Side-chain substitutions in a minibinder for a Slackia Fur family regulator

The target was a Fur family transcriptional regulator from Slackia.

Target sequence: MRPDTRQTVQRSLVLEAVRASNDHPTAIDVFETVRGKHPSISRATVYRNLNVLADAGRIQRISVPDAADRFDWRLDAHGHGICVRCGKVVDVELNDGISIPSLVRGDAPMDIDSFTVVFSGICDECRGQESNSL

Starting binder sequence: MRPIKVRITLRYRNVETVDDNAVMRSLAEDFEKNGFIVLEAKPKGVKLITEDDPEKRTFVEVTVDFVIAPKQ

In silico complex, binder last:
């Protein structure tokens, strides 16, 4: 059985779109980016490839409370914050000496493969609106 | 003092089941040891994920939501 070269190209386009973003894109953001370069690609194809990439651990899916999932090309351990005012998602660095694996003491006989942590807060832009008052 | 909402998702390799209540309790204990009061803790689900490869390895994802506040 020959590998499907179209699927390999489509998956690479989706991965490149996630990696090219300076933000944490939603699935629709990724679709718009890929469509801008390759107008014939379907939304279903992009969404399917995002799921494949995330399930394989080649990108990280960020589950955000009460909002659309986001995607991150970074695979290193770090946290995320969501702004409750504008919905922006930002990277946050965890404090030295605190590690999410060290917070887990379950009885399961298993290794933790990966984790995500999402904090709710107010971003610098939204906080800056308060400082403009005299 | 403002409560902080936190969502934690953990992926466990080479298992088919995980007790999500035990994970939740362990995380809550660790928050408290690290200077937080746990105001709410709720398991949000357990997912079984099978890799699309010849070995068809499985992962279990556990998601827990917390509301925490710093201790005074």
């Amino acid at each position: 059985m020959r590998p499907d070269t179209r699927q390999t190209v489509q998956r690479s386009l989706v991965l490149e779109a996630v990696r090219a973003s300076n933000d944490h894109p939603t699935a629709i953001d990724v679709f718009e980016t890929v469509r801008g370069k390759h107008p014939s690609i379907s939304r279903a194809t992009v969404y399917r490839n995002l799921n494949v990439l995330a399930d394989a651990g080649r990108i990280q899916r960020i589950s955000v409370p009460d909002a659309a999932d986001r995607f991150d090309w970074r695979l290193d351990a770090h946290g995320h914050g969501i702004c409750v005012r504008c919905g922006k998602v930002v990277d946050v660095e965890l404090n030295d000496g605190i590690s999410i694996p060290s917070l887990v003491r379950g009885d399961a006989p298993m290794d933790i493969d990966s984790f995500t942590v999402v904090f709710s807060g107010i971003c610098d832009e939204c906080r800056g609106q308060e400082s403009n008052s005299l | 003092m403002r409560p902080i909402k936190v969502r934690i998702t953990l992926r466990y390799r080479n298992v088919e089941t995980v007790d999500d209540n035990a994970v939740m309790r362990s995380l809550a204990e660790d928050f408290e040891k690290n200077g937080f009061i746990v105001l709410e803790a709720k398991p949000k689900g357990v997912k079984l994920i099978t890799e699309d490869d010849p070995e068809k390895r499985t992962f279990v994802e556990v998601t827990v939501d917390f509301v925490i506040a710093p201790k005074q």

All structures and binding changes described here were computed, with none measured in the lab.

1. The first candidate was Arg11Leu, in the binder's first strand. Arg11 had paired its backbone with target Asp113 and Ser114, rested against Asp113 and hydrogen-bonded to the backbone of target Asp55. Predicted affinity was lower than for the starting design. The calculation could not place this candidate reliably, so its contacts were unknown. Leucine lacks arginine's reach and side-chain hydrogen bond donors, which probably cost it the link to Asp55.

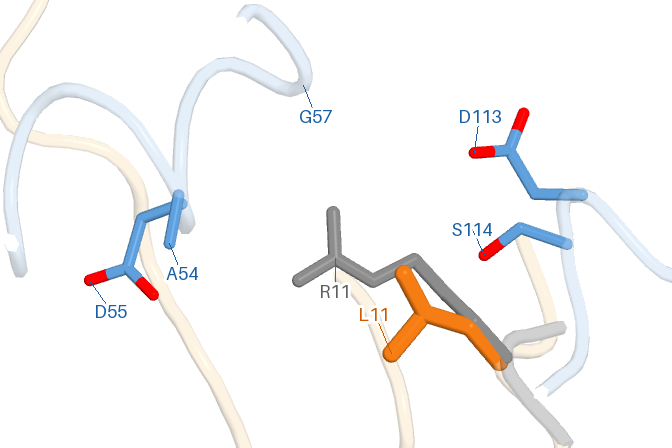
Arg11Leu, with the old side chain in gray, the new one in orange and target residues, including Asp55, Asp113 and Ser114, in blue. In every panel, a dashed line is a polar contact in that particular model; the text goes by what most predictions agree on, which may be fewer bonds.

2. Lys5Ile + Leu10Asp changed the same strand. Lys5 had made a backbone hydrogen bond with target Ser120, while Leu10 had grazed a largely hydrophobic patch including target Ile100, Val104, Ile112 and Phe115. The calculation disfavored the pair, and no dependable binding arrangement emerged. Putting a charge beside that patch was a plausible cause, though neither substitution was tested alone.

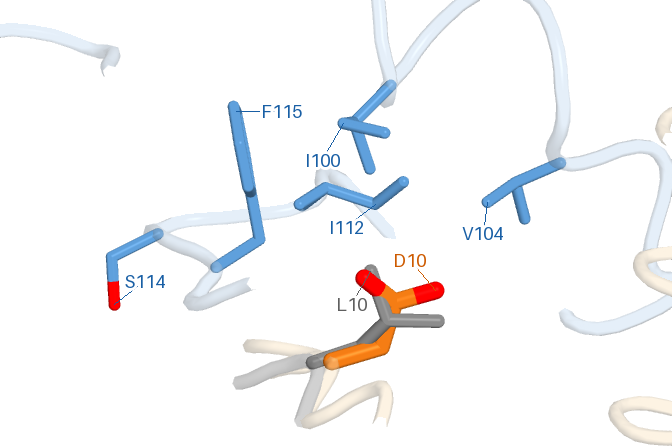
Leu10Asp, overlaid on the earlier design's pose, with target Ile100, Val104, Ile112 and Phe115.

3. Lys5Tyr put an aromatic ring on the binder residue whose backbone paired with target Ser120. Predicted affinity was essentially unchanged, and the starting design was retained. Tyrosine made the same hydrogen bond, as might be expected of a contact that did not involve the side chain.

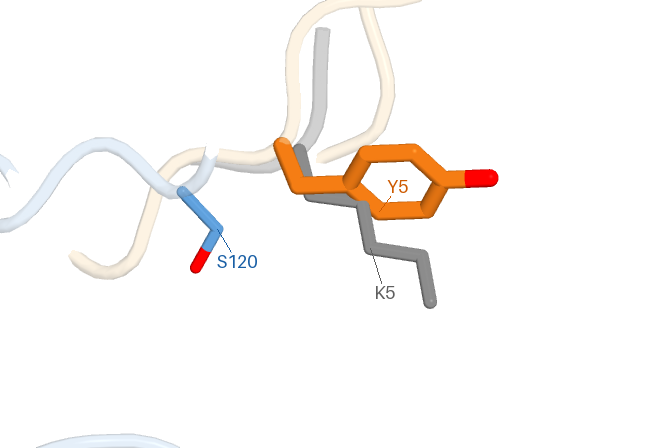
Lys5Tyr beside target Ser120.

4. Thr9Gln + Arg13Tyr also fell in the first strand. Thr9 had paired with the backbone of target Thr116. Arg13 had paired with that of target Asp111, while lying against target Asp113 and forming a salt bridge with it. This candidate had lower predicted affinity, and its position on the target was uncertain. Tyrosine could not have supplied the salt bridge, but losing threonine, which suits strands well, may also have mattered.

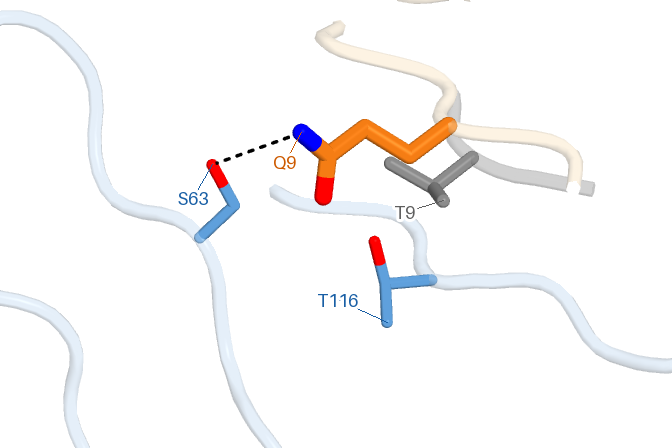
Thr9Gln with target Ser63 and Thr116.

5. Ser26Glu altered the binder's first helix, where serine had hydrogen-bonded to the backbone of target Arg105. The calculation had no real preference, so the substitution was not kept. Glutamate formed a salt bridge with Arg105 instead, apparently exchanging one polar contact for another of similar worth.

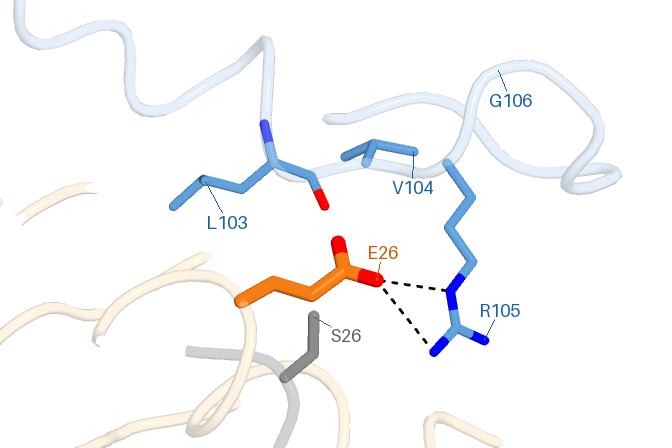
Ser26Glu near target Leu103, Val104, Arg105 and Gly106.

6. Lys47Arg replaced a lysine in the binder's second strand that had made no consistent contact with the target. Predicted affinity was higher, and this became the best design so far. Arg47 formed a salt bridge with target Asp55, although it also came near the positive charge of target Arg61. Its broad guanidinium group probably engaged the aspartate more readily than lysine's amine had, enough to outweigh the repulsion.

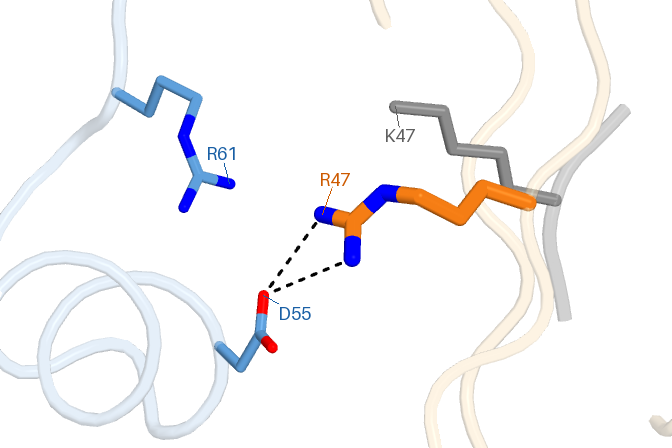
Lys47Arg with target Asp55 and Arg61.

7. With Arg47 in place, Leu27Trp enlarged a first-helix residue that had nestled against target Leu103 and Val104. The substitution was disfavored by the calculation. Tryptophan only brushed Val104. Binder Leu10 gained packing against target Ile112 and Phe115, but binder Arg11 lost a hydrogen bond to the backbone of target Ala54, and binder Arg13 lost its packing against target Asp113. The ring seemed too bulky for leucine's place, disturbing the fit nearby.

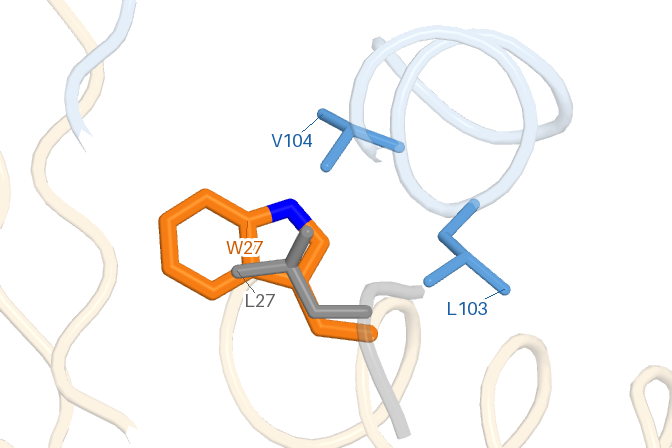
Leu27Trp beside target Leu103 and Val104.

8. Arg7Trp changed a first-strand residue that had hydrogen-bonded to target Ser63, lain against Ser63 and Pro65 in that loop, and paired with the backbone of target Val118. Predicted affinity was much lower. No trustworthy pose was obtained, but a rigid, wide ring was probably a poor substitute for a flexible chain with a polar tip.

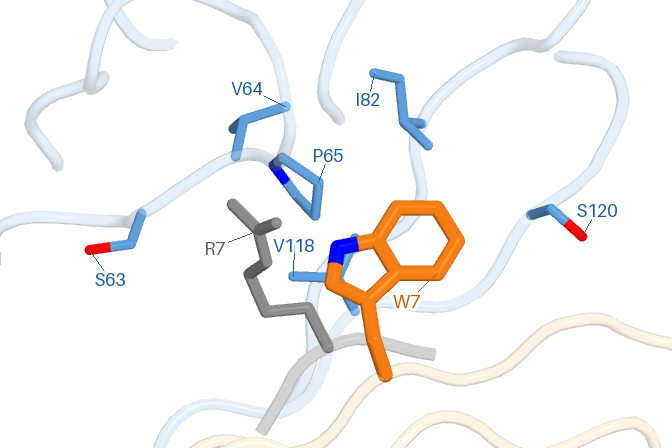
Arg7Trp among target residues including Ser63, Val64, Pro65 and Val118.

9. Asp30Gly + Val64Ile combined substitutions in the binder's first helix and third strand. Asp30 had leaned on target Leu103, whereas binder Val64 had no lasting target contact. The calculation favored this candidate, and both substitutions joined Arg47 in the best design so far. Gly30 scarcely reached Leu103, and Ile64 still made no regular contact. Binder Ser26 gained packing against target Val104 and a hydrogen bond to the backbone of target Arg105, while binder Val18 lost touch with target Met110. Removing a charge beside a leucine may have let the helix settle, or isoleucine may have helped the binder's own fold, but their effects could not be separated.

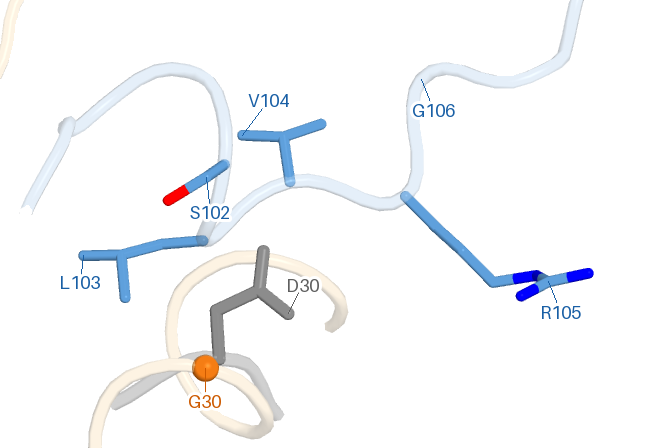
Asp30Gly alongside the target stretch from Ser102 to Gly106.

10. Arg7Ile placed a branched hydrophobic residue where arginine had met target Ser63, Pro65 and Val118. It was strongly disfavored by the calculation. Isoleucine kept the backbone pairing and the Pro65 contact but lost both interactions with Ser63. Some packing appeared elsewhere in the strand, yet other contacts went, including the salt bridge from binder Arg11 to target Asp113. Backbone pairing alone was apparently insufficient at this position.

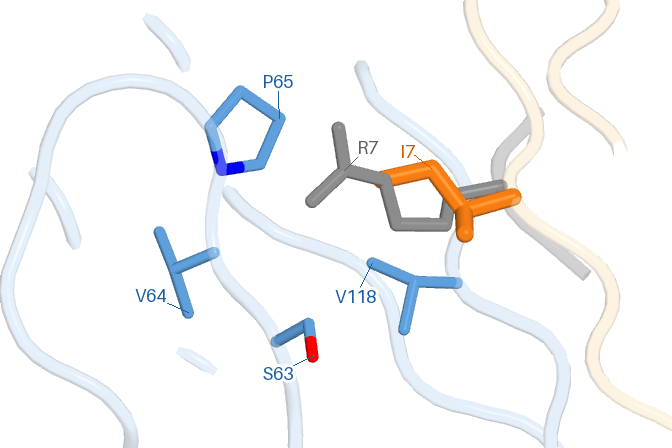
Arg7Ile with target Ser63, Val64, Pro65 and Val118.

11. Glu51Leu changed a binder loop residue that had rested on target Ala56. Predicted affinity came out higher, so Leu51 was carried forward in the best design so far. The leucine sat against target Asp55 instead. It plausibly helped by offering a packing surface while removing a negative charge near that aspartate, which was also the partner of binder Arg47.

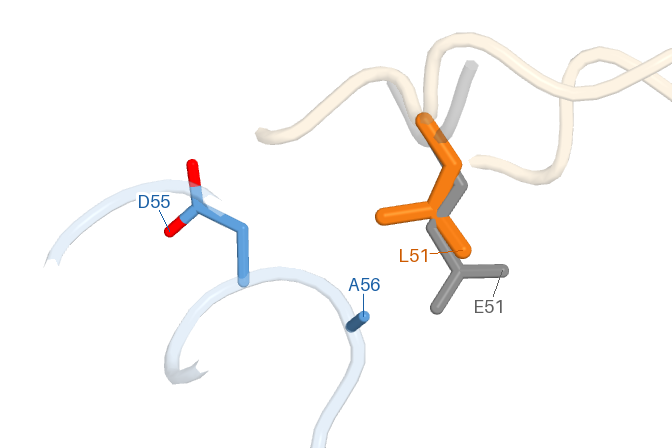
Glu51Leu next to target Asp55 and Ala56.

12. Arg11Leu + Phe31Ile involved the first strand and first helix. Besides its backbone pairing, Arg11 now had hydrogen bonds to the backbones of target Ala54 and Asp55, and packing and a salt bridge with target Asp113. Phe31 had pressed against target Leu103. Predicted affinity was far lower for the pair. Leu11 kept only the backbone bonds to target Asp113 and Ser114, and Ile31 hardly met Leu103. Binder Leu27 also lost its contact with Leu103, though binder Leu10 gained one with target Ile112. Arg11Leu had already been disfavored alone, so it probably contributed, and the thinner helix packing may have added to the cost.

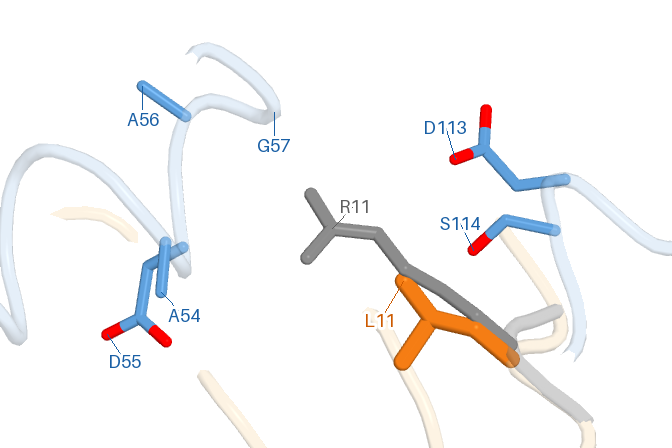
Arg11Leu with target residues including Ala54, Asp55, Asp113 and Ser114.

13. Val18Ile slightly enlarged a binder loop residue that no longer made a persistent target contact. Predicted affinity stayed about level, and valine was retained. Isoleucine did reach target Met110, but this added hydrophobic contact seemed to count for little.

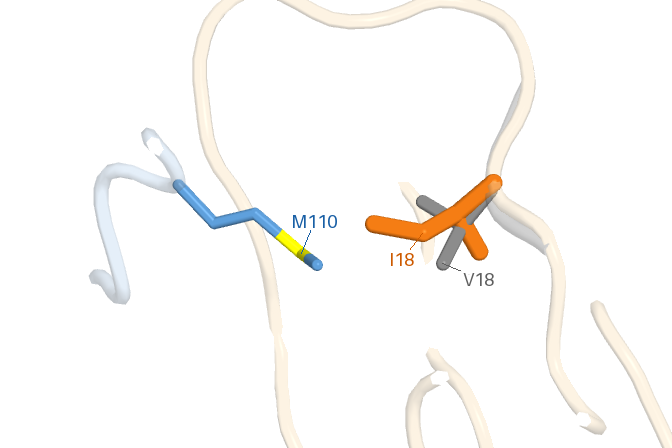
Val18Ile beside target Met110.

14. Arg7Val + Gly30Lys replaced the arginine lying along target Ser63 and Pro65, together with the helix glycine that had skimmed target Leu103. The calculation heavily disfavored the combination. Val7 kept the packing and the backbone bond to target Val118, but not the hydrogen bond to Ser63. Lys30 lay against Leu103 and hydrogen-bonded to the backbones of target Leu103, Val104 and Gly106. Among other shifts, binder Lys5 gained a salt bridge with target Asp66, while binder Arg11 lost its own with target Asp113. The resemblance to Arg7Ile pointed toward valine as a cause, although a cost from lysine could not be excluded.

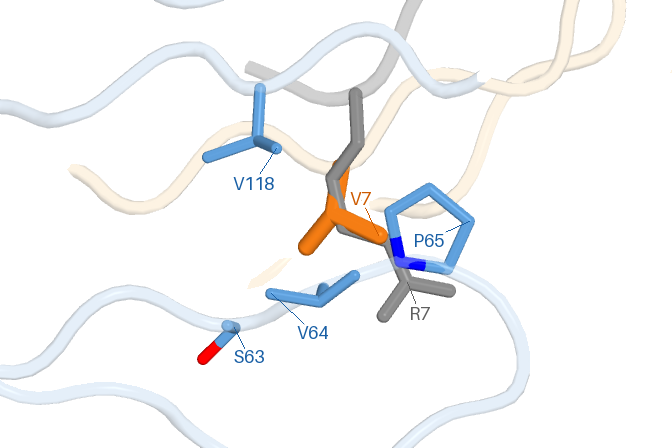
Arg7Val with target Ser63, Val64, Pro65 and Val118.

15. Arg7Leu put a side chain that branches farther from the backbone in place of the arginine bonded to target Ser63. Predicted affinity was lower than for the best design so far. Leucine lay against target Ser63, Val64 and Pro65 and stayed paired with target Val118, and binder Lys5 and Ser26 picked up polar contacts. These may explain why the drop was smaller than with isoleucine, but they apparently did not make up for the missing hydrogen bond to Ser63.

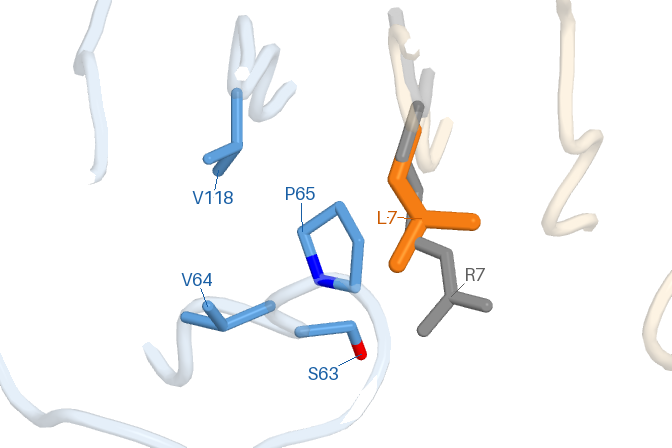
Arg7Leu with target Ser63, Val64, Pro65 and Val118.

16. Thr9Tyr introduced a large ring at the first-strand position whose backbone had paired with target Thr116. Predicted affinity was sharply lower, and the binder could not be placed with confidence. Threonine's backbone contact did not explain this result. One possibility was limited room beside the target loop around Ser63, which would also fit the disfavored candidate containing Thr9Gln.

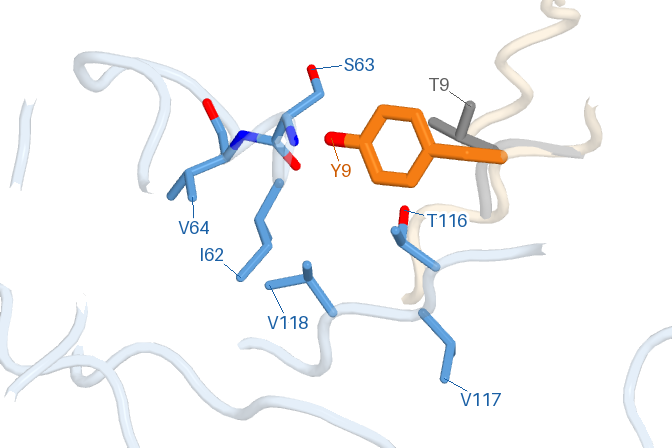
Thr9Tyr, overlaid on the earlier design's pose, with target residues including Ser63, Thr116 and Val118.

The best design overall was candidate 11, carrying Asp30Gly + Lys47Arg + Glu51Leu + Val64Ile. Its predicted affinity was far higher than that of the starting design, and its interface was modelled with confidence.

Final binder sequence: MRPIKVRITLRYRNVETVDDNAVMRSLAEGFEKNGFIVLEAKPKGVRLITLDDPEKRTFVEVTIDFVIAPKQ

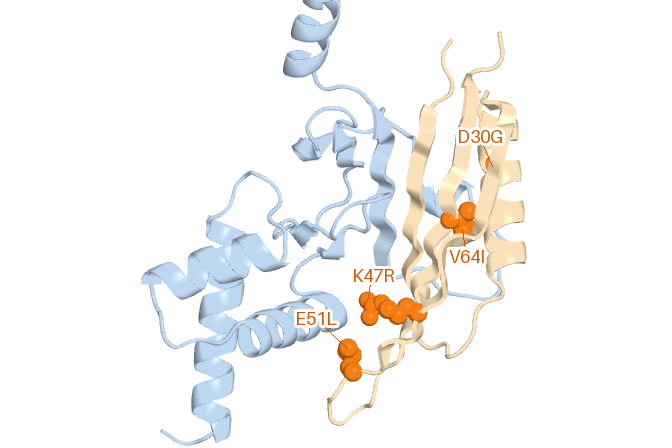
The whole final complex, with the target in pale blue, the binder in pale orange and the side chains that differ from the start as orange spheres.

For this target, the predictions favored a binder strand that paired its backbone along the target stretch from Asp111 to Ser120, using binder positions 5, 7, 9, 11 and 13. Arginine was preferred at position 7, where it hydrogen-bonded to target Ser63, and at position 11, where it linked the target's Ala54 and Asp55 backbones with Asp113. Binder Arg13 formed salt bridges with target Asp111 and Asp113, though its worth was never tested alone. Position 9 suited a small threonine, while position 5 accepted lysine or tyrosine. In between, binder Val6, Ile8 and Tyr12 covered the target's hydrophobic Phe119, Val117, Ile100, Met110 and Ile112.

Around that strand, the favored designs set binder Leu27 and Phe31 against the target's Leu103 and Val104 patch, and carried glycine at position 30 together with isoleucine at 64. They met target Asp55 with an arginine at binder position 47 and hydrophobic side chains at 49 and 51. The predictions argued against hydrophobic replacements for binder Arg7 or Arg11, against large rings at positions 9 and 27, and against glutamate at 51 and, less certainly, aspartate at 10 or 30.